Interviewer: The target is an ABM domain-containing protein from Actinomycetes, with this sequence: MRYLAQAIHYPKPEHRDDLIAAMGRMRAASAAVDGLEEIGGFEDADAGRLVAISVWSSLEAFQAGMAQLGAAIADVPFDEWERQKGSMQVFPQVA

The starting antibody Fv is: VH: QVQLVQSGAEVKKPGASVKVSCKASGYNVEYYLINWMRQAPGQGLEWMGWIDFDDGETTYADKFQGRVTFTLDTSISTAYMELSRLRSDDTAVYYCARNQNWYLPGVLPYWGQGTLVTVSS VL: DVVMTQSPLSLPVTLGQPASISCRSSQSLSRYGSPAYLHWYLQKPGQSPQLLIYLVSNRASGVPDRFSGSGSGTDFTLKISRVEAEDVGVYYCMQALTLPYTFGQGTKLEIK

Modelled complex:
Amino acid sequence: MRYLAQAIHYPKPEHRDDLIAAMGRMRAASAAVDGLEEIGGFEDADAGRLVAISVWSSLEAFQAGMAQLGAAIADVPFDEWERQKGSMQVFPQVA
Amino acid sequence: QVQLVQSGAEVKKPGASVKVSCKASGYNVEYYLINWMRQAPGQGLEWMGWIDFDDGETTYADKFQGRVTFTLDTSISTAYMELSRLRSDDTAVYYCARNQNWYLPGVLPYWGQGTLVTVSS
Amino acid sequence: DVVMTQSPLSLPVTLGQPASISCRSSQSLSRYGSPAYLHWYLQKPGQSPQLLIYLVSNRASGVPDRFSGSGSGTDFTLKISRVEAEDVGVYYCMQALTLPYTFGQGTKLEIK
């Protein structure tokens, strides 16, 4: 059963490019991640937020892969770079 | 500077309870978990569980389920660990620790100074 | 619970010489080809534990490059290429794949 993971980030204006660069490092690391089927970072410019999505072959693949991707951004101080806390949600595929 | 400052040493009798505090500073607490560990004298480390500063959700190691309670006072950025029905083998240094970030909940780069709890008759 | 077994439990070393600490888990700490959920901590005398290595081989901030980690599956190794006086203390491996998180028994490194 495939899963969609959605992460939403609210960068401070001065840290928007820093967070985009971190998303780029996660995407670069994704080439070595088993069970990761798609990954992309998107911008909702009107709301000043960044949206990362990834699609996983299973929940276990997601859990294992997130730590692997997380190593690429271990140094990111989300609480310093964001104007408010983001979110992460994981949804099973139904269609 | 990320800092976790714990309350001072406690001496307790068997059957009592103890409540250890862990005050966080230098970061936005709602982004992180607080893990609790203990270390009996001359022994290794033992993970007790965590609390999520965002919503107060707790996870306890089965060994401590029913005897340990984690709570928060978000107004002063402080986490608490309360251990009840104390026994002499609960004598240990108790540590709080913060995780790296939300992708790495089990990576613990910041630790409090520890709180010695002595349980003796 | 996942049992973490360290060897040796006591490790006397001569200053400037290499040291190696083994950690074995009762279950694989990797899934889907991920890095294993295996971390190393050092507890210096009278101090709290400090993170050295996370996810097998990544050095934590400020950790000297004489520390390195390796391994996969159930077998992991921490190496110190040249032991210094400040490296004295107890080394713990920790698994963080499944709850409850568990530590090895510790390896006490001493200068002989």

Designer: All structures and binding effects here come from prediction rather than measurement.

Interviewer: Numbering sequentially along each chain, with H: for heavy, L: for light and no prefix for the target, what do H:Y31R, H:Y32R and L:R31F do?

Designer: Computed binding goes down sharply, so the starting design remains the parent. There, H:Y31 lies against F78, D79, E82 and K85, hydrogen bonding to E82 and the backbone of Q84 and K85. H:Y32 hydrogen bonds to D79, while L:R31 only grazes E60 and A64. The mutant cannot be placed reliably, but arginines may fit the tyrosine sites poorly despite the nearby acids.

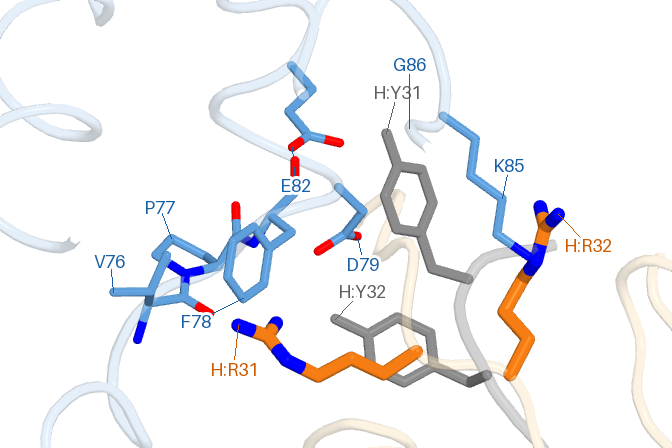
H:Y31R and H:Y32R overlaid on the parent's pose near F78, D79, E82 and K85, with old side chains gray, new ones orange and target residues blue. Dashes in these pictures mark polar contacts in a single prediction; the description keeps to bonds found in a majority of the models.

Interviewer: What about H:Y31Q with H:L104T?

Designer: The predicted effect is strongly negative. Glutamine removes the ring beside F78, and threonine replaces a leucine resting on helix residues A67, G70 and A74. Both sacrifice nonpolar surface, a plausible cause, although the mutant's position is too uncertain to show new contacts.

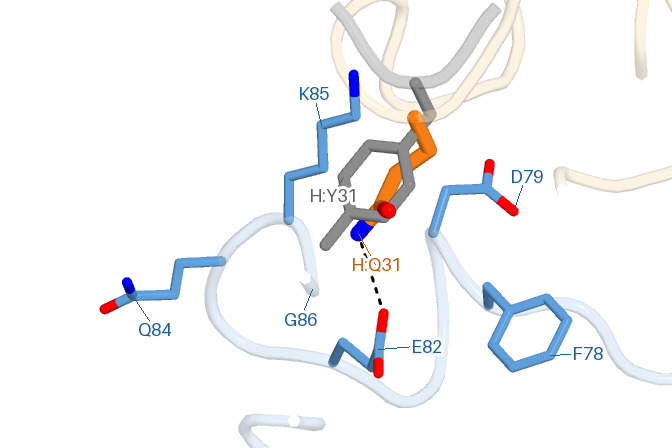
H:Y31Q near target F78, D79, E82 and K85.

Interviewer: How do L:S34V and L:L55S fare?

Designer: Computed binding is essentially unchanged, and the parent stays. Serine at L:34 touches A64, whereas valine touches Q68, which L:P35 no longer contacts. L:L55 only brushes A67 and A71, and serine still brushes A71. Packing appears elsewhere, including L:Y54 against A71, so the gains and losses may cancel.

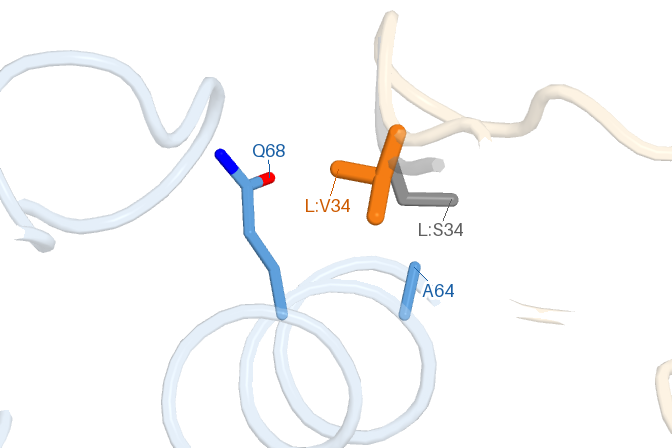
L:S34V beside target A64 and Q68.

Interviewer: And H:D54T with H:N101R?

Designer: This pair is expected to reduce affinity greatly. In the parent, H:D54 forms a salt bridge with K85 and H:N101 sits against F78. Threonine lacks the charge for that bridge, and arginine may be too bulky beside F78. Without a dependable model of the mutant complex, both explanations are tentative.

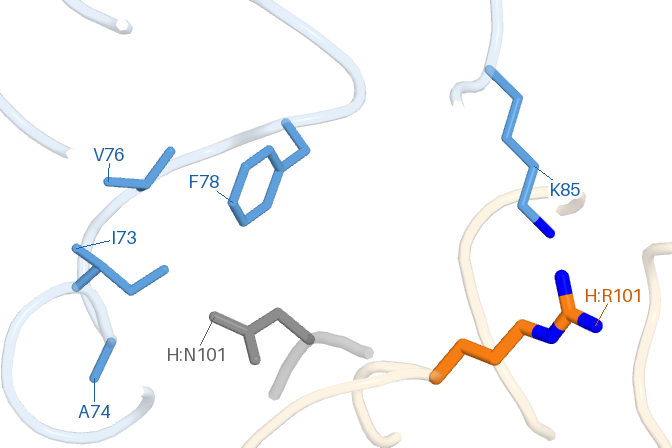
H:N101R overlaid on the parent's pose near target I73, A74, V76 and F78.

Interviewer: What happens with H:G106T and L:P35S?

Designer: Computed binding goes up substantially, and this mutant becomes the parent. Proline at L:35 touches Q68, while serine reaches A64 too. Neither residue at H:106 makes steady target contact, yet nearby H:N101 gains a hydrogen bond to the V76 backbone, and H:Y103 trades its G70 contact for packing and a hydrogen bond with H9. Threonine might restrain this loop, CDR-H3, in a useful shape, but neither mutation can be credited alone.

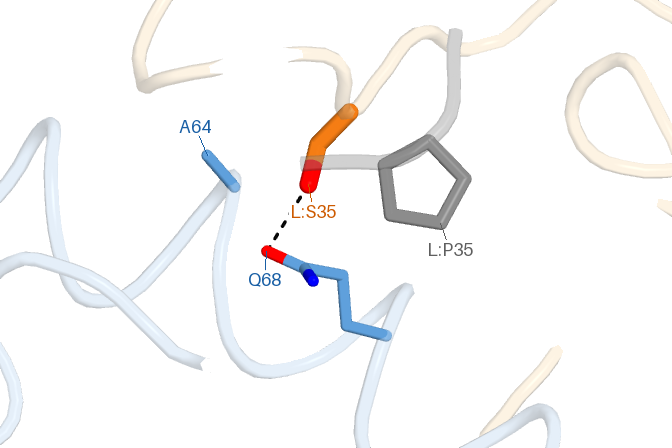
L:P35S beside target A64 and Q68.

Interviewer: What do H:D54Q, H:W102L and H:Y103V do?

Designer: Their predicted effect is negative. Glutamine replaces the K85 salt bridge with a hydrogen bond. H:W102 covers H9, G86, S87 and M88, whereas leucine meets F78 and M88. H:Y103 spans H9, M26, M66, I73, F78 and M88, but valine reaches only M66, G70 and I73. It probably underfills this largely hydrophobic pocket, and it cannot hydrogen bond to H9.

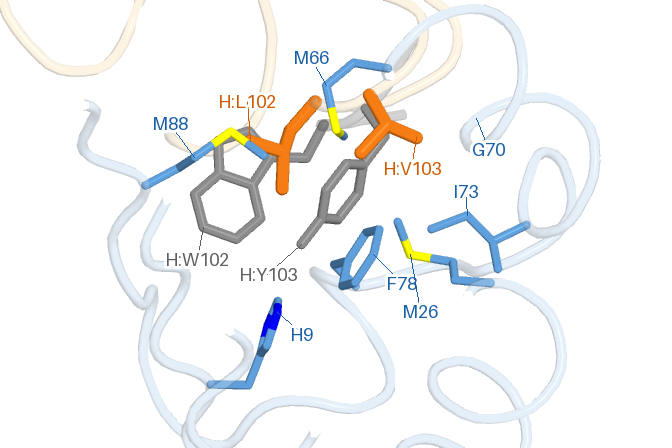
H:Y103V and H:W102L among target H9, M26, M66, I73, F78 and M88.

Interviewer: How about L:S35Y with L:Y37F?

Designer: The predicted effect is neutral, so neither is kept. Tyrosine at L:35 retains Q68 but leaves A64. Phenylalanine at L:37 loses the hydrogen bond to the Q63 backbone, stays against A67 and picks up A64. The bond from H:N101 to V76 also disappears, suggesting that these hydrogen bonds are dispensable or compensated.

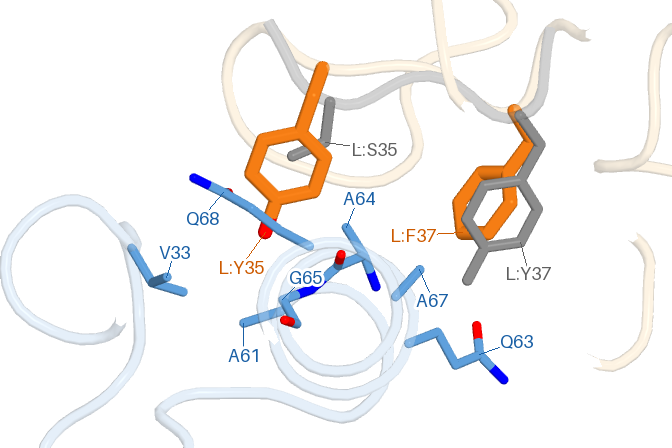
L:S35Y and L:Y37F near target Q63, A64, A67 and Q68.

Interviewer: And L:R31E with L:S35V?

Designer: Computed binding holds about level, and the parent stays. Arginine at L:31 touches E60, while glutamate finds no steady partner. Valine keeps Q68 and gives up A64, which L:Y32 now contacts. Tolerance of a charge reversal suggests that the arginine contributes little.

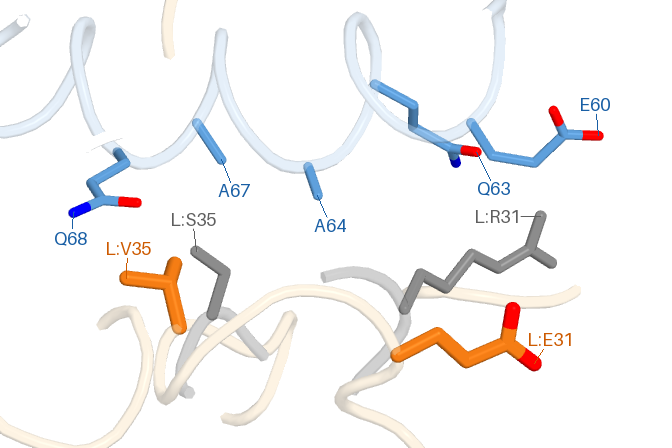
L:R31E and L:S35V near target E60, A64 and Q68.

Interviewer: What comes of H:D54N and L:R31K?

Designer: No real change in affinity is expected, so neither carries forward. Lysine touches E60 as arginine does. Asparagine still lies against K85 without the salt bridge, and the backbone hydrogen bond from H:E30 to K85 is lost. A charge at H:54 therefore seems optional.

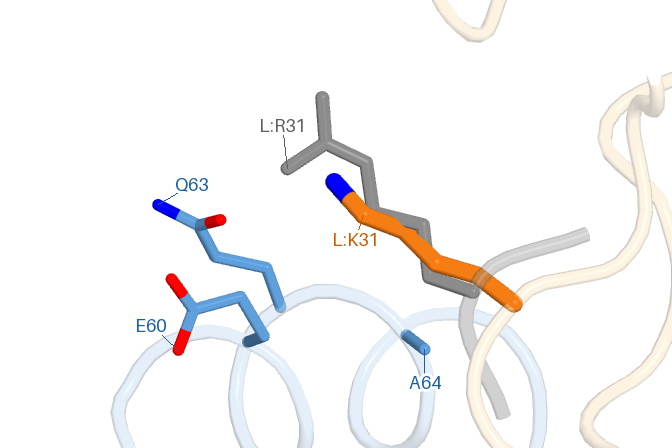
L:R31K near target E60, Q63 and A64.

Interviewer: What about H:Y31L, H:Y32K and L:L55I?

Designer: Computed binding goes down steeply. No trustworthy pose emerges, so only the old contacts can guide us. Leucine cannot reproduce the side-chain hydrogen bonds of H:Y31, lysine removes the ring against D79, and isoleucine reshapes a side chain touching A67. Hydrophobicity alone may be insufficient at H:31.

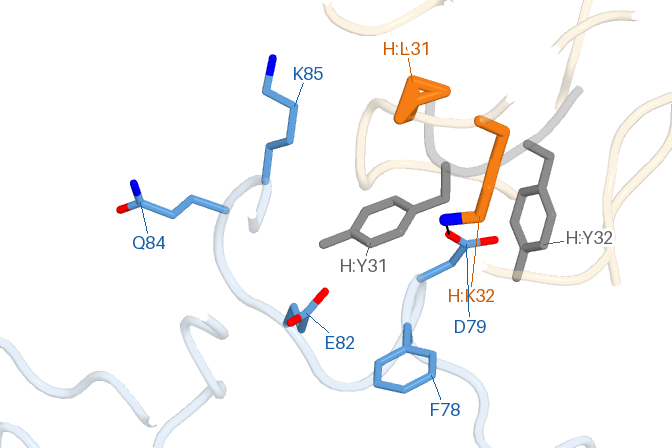
H:Y31L and H:Y32K near target F78, D79, E82 and K85.

Interviewer: How does a mutant with H:Y31Q, L:R31N and L:Y32L compare?

Designer: It is expected to reduce affinity severely. Glutamine at H:31 still touches D79 and K85, but loses the tyrosine's hydrogen bonds and its packing with F78 and E82. Asparagine at L:31 preserves the E60 contact. L:Y32 lies against D34, E60 and A61 and hydrogen bonds to S58, whereas leucine keeps only A61. Either missing tyrosine could contribute.

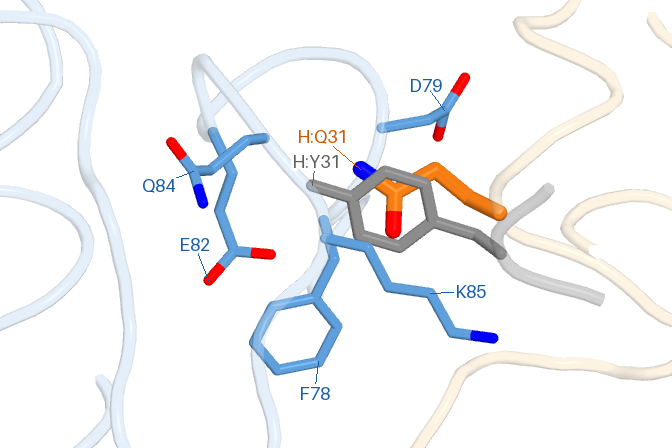
H:Y31Q beside target F78, D79, E82, Q84 and K85.

Interviewer: And L:Y32N with L:S35R?

Designer: Computed binding goes down. Asparagine gives up the tyrosine's contacts and merely skims D34, while arginine keeps Q68 but not A64. A new hydrogen bond from L:R31 to Q63 apparently fails to compensate. Since L:35 tolerates other replacements, losing L:Y32 is the likelier cause.

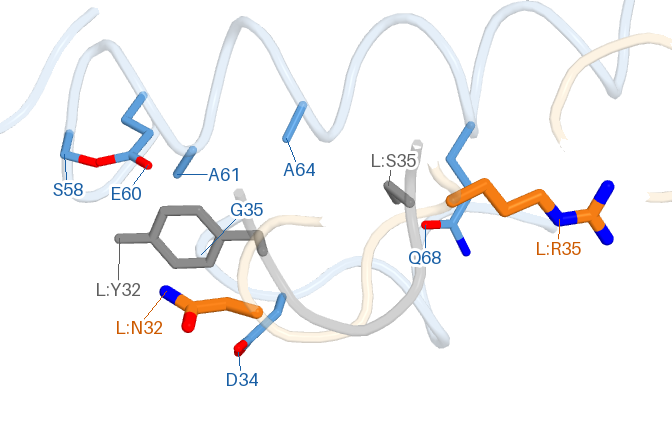
L:Y32N and L:S35R near target D34, S58, E60, A61, A64 and Q68.

Interviewer: What do H:Y31E and L:L55F give?

Designer: A strongly negative predicted effect. Glutamate touches D79 and K85, but lacks the tyrosine's hydrogen bonds and brings a negative charge close to E82. Phenylalanine at L:55 keeps A67 and adds A71. I suspect lost bonding and repulsion at H:31, though the pair does not isolate that.

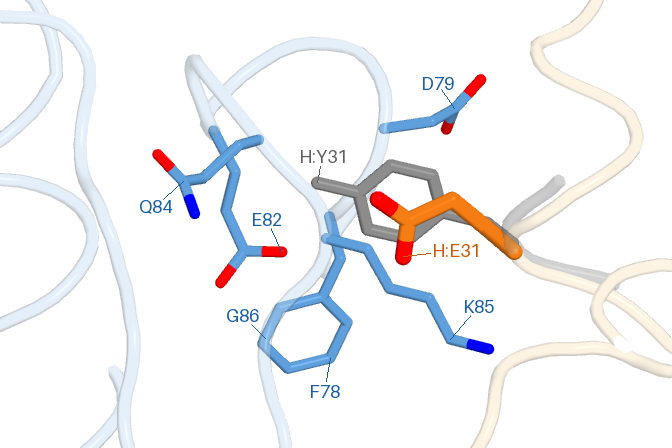
H:Y31E near target F78, D79, E82 and K85.

Interviewer: What about H:E30S, H:W102M and L:R31S?

Designer: Together they are expected to enhance affinity, and this mutant becomes the parent. Serine at H:30 keeps the backbone hydrogen bond to K85, which needs no particular side chain. Methionine retains H9 and M88 but releases G86 and S87. Serine at L:31 leaves E60, and H:N101 loses hydrogen bonds to the backbone of A74 and V76. These contacts do not explain the gain.

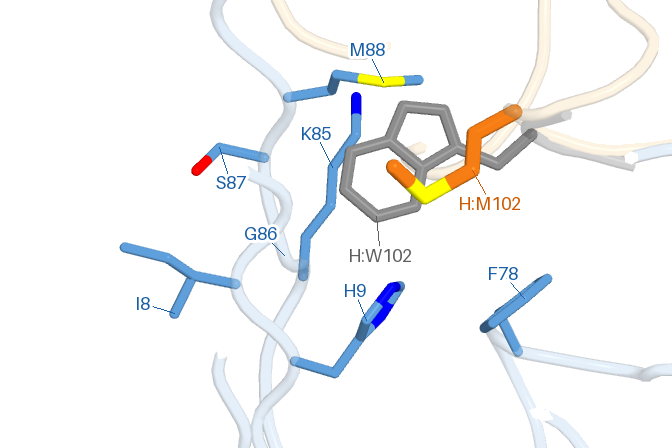
H:W102M near target H9, G86, S87 and M88.

Interviewer: How do H:D54T and H:Y103H fare?

Designer: Computed binding goes down a long way. Threonine exchanges the K85 salt bridge for a hydrogen bond. Histidine contacts only M66 and G70, losing the tyrosine's reach to H9, M26, I73, F78 and M88, while H:N101 and H:M102 also shed contacts. Because the salt bridge seems optional, the smaller, more polar ring is the stronger suspect, although threonine may carry its own cost.

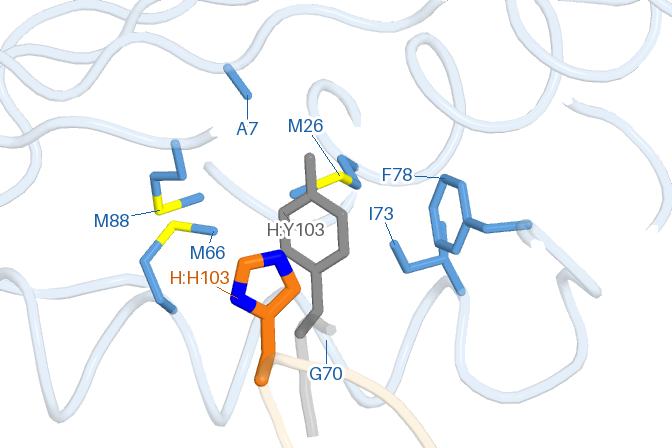
H:Y103H among target M26, M66, G70, I73, F78 and M88.

Interviewer: What happens with H:N28E, H:Y103N and L:Y54F?

Designer: The predicted effect is negative. Glutamate at H:28 preserves the packing and backbone hydrogen bond with D79, and phenylalanine at L:54 still touches A71. Asparagine at H:103, however, retains only M66 from the tyrosine's pocket. A short polar side chain probably leaves that greasy surface poorly covered.

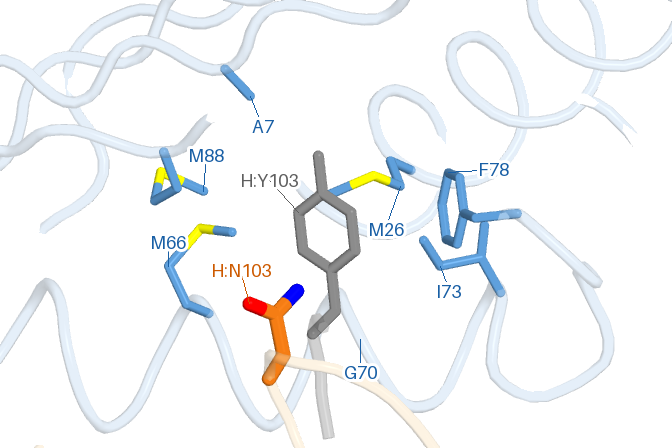
H:Y103N among target M26, M66, I73, F78 and M88.

Interviewer: And H:Y31D, H:D54E and L:S35W?

Designer: They are expected to reduce affinity markedly. Aspartate touches D79 and K85, but loses the tyrosine's hydrogen bonds and sits near the like charges of D79 and E82. Glutamate at H:54 maintains the K85 salt bridge, and H:D52 joins in. Tryptophan contacts Q68 in place of serine's packing and hydrogen bond with A64. The added salt bridge seems unable to offset the losses, most plausibly those at H:31.

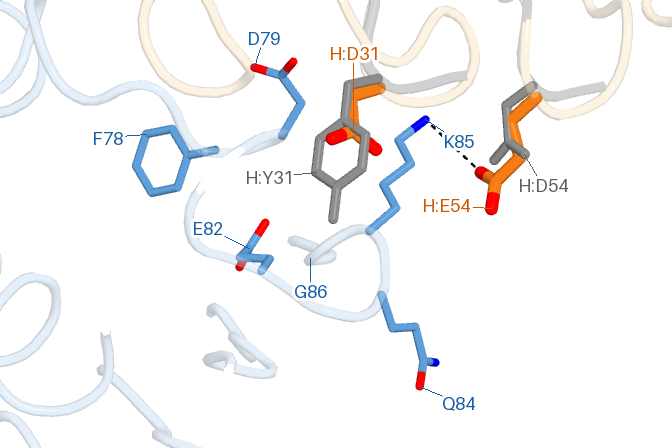
H:Y31D and H:D54E near target D79, E82 and K85.

Interviewer: What do H:S30E and H:M102K do?

Designer: Computed binding goes down. Restoring glutamate at H:30 leaves the backbone bond to K85 intact. Methionine nestles against H9 and M88, whereas lysine only grazes them and their surroundings. Burying a charge there may be costly, although the glutamate could also contribute.

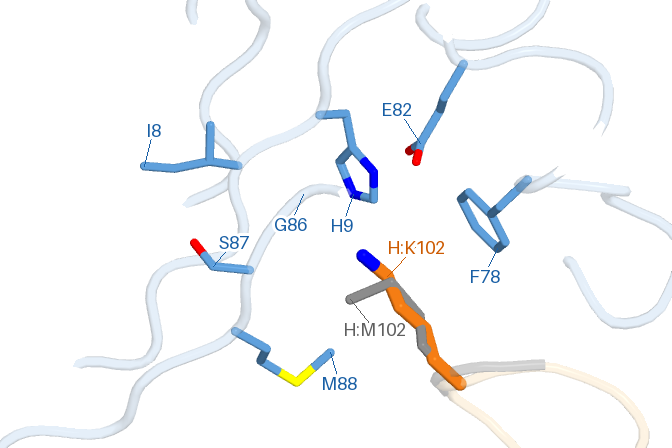
H:M102K near target H9, E82, G86, S87 and M88.

Interviewer: Which design comes out best overall?

Designer: The parent carrying H:E30S, H:W102M, H:G106T, L:R31S and L:P35S. Its computed binding is far better than that of the starting design, and its interface is predicted with confidence. Its sequence is: VH: QVQLVQSGAEVKKPGASVKVSCKASGYNVSYYLINWMRQAPGQGLEWMGWIDFDDGETTYADKFQGRVTFTLDTSISTAYMELSRLRSDDTAVYYCARNQNMYLPTVLPYWGQGTLVTVSS VL: DVVMTQSPLSLPVTLGQPASISCRSSQSLSSYGSSAYLHWYLQKPGQSPQLLIYLVSNRASGVPDRFSGSGSGTDFTLKISRVEAEDVGVYYCMQALTLPYTFGQGTKLEIK

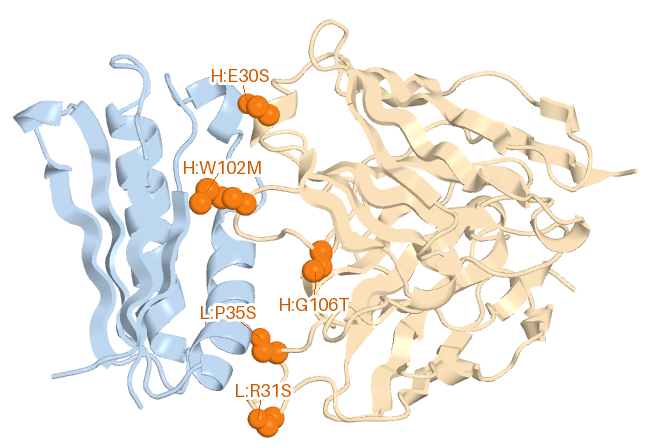
The whole final complex, with the target pale blue, the binder pale orange and side chains that differ from the start as orange spheres.

Interviewer: So what does this target want from a binder?

Designer: The predictions favor tyrosines that combine broad packing with hydrogen bonding: H:Y31 against F78, D79, E82 and K85, and H:Y103 in the methionine-rich pocket beside H9. Every mutant replacing either loses computed binding, though always alongside other mutations. They also favor keeping L:Y32 against D34, E60 and A61, and an uncharged, hydrophobic residue such as methionine at H:102. Threonine at H:106 and serine at L:35 are favored as a pair. H:Y32, H:N101 and H:L104 seem worth retaining, on weaker evidence.

There appears to be more freedom at L:31 and L:35, and asparagine can stand in at H:54. The predictions argue against small or more polar replacements at H:103, lysine at H:102, and every replacement tried at H:31, where acids also face the target's own negative charges.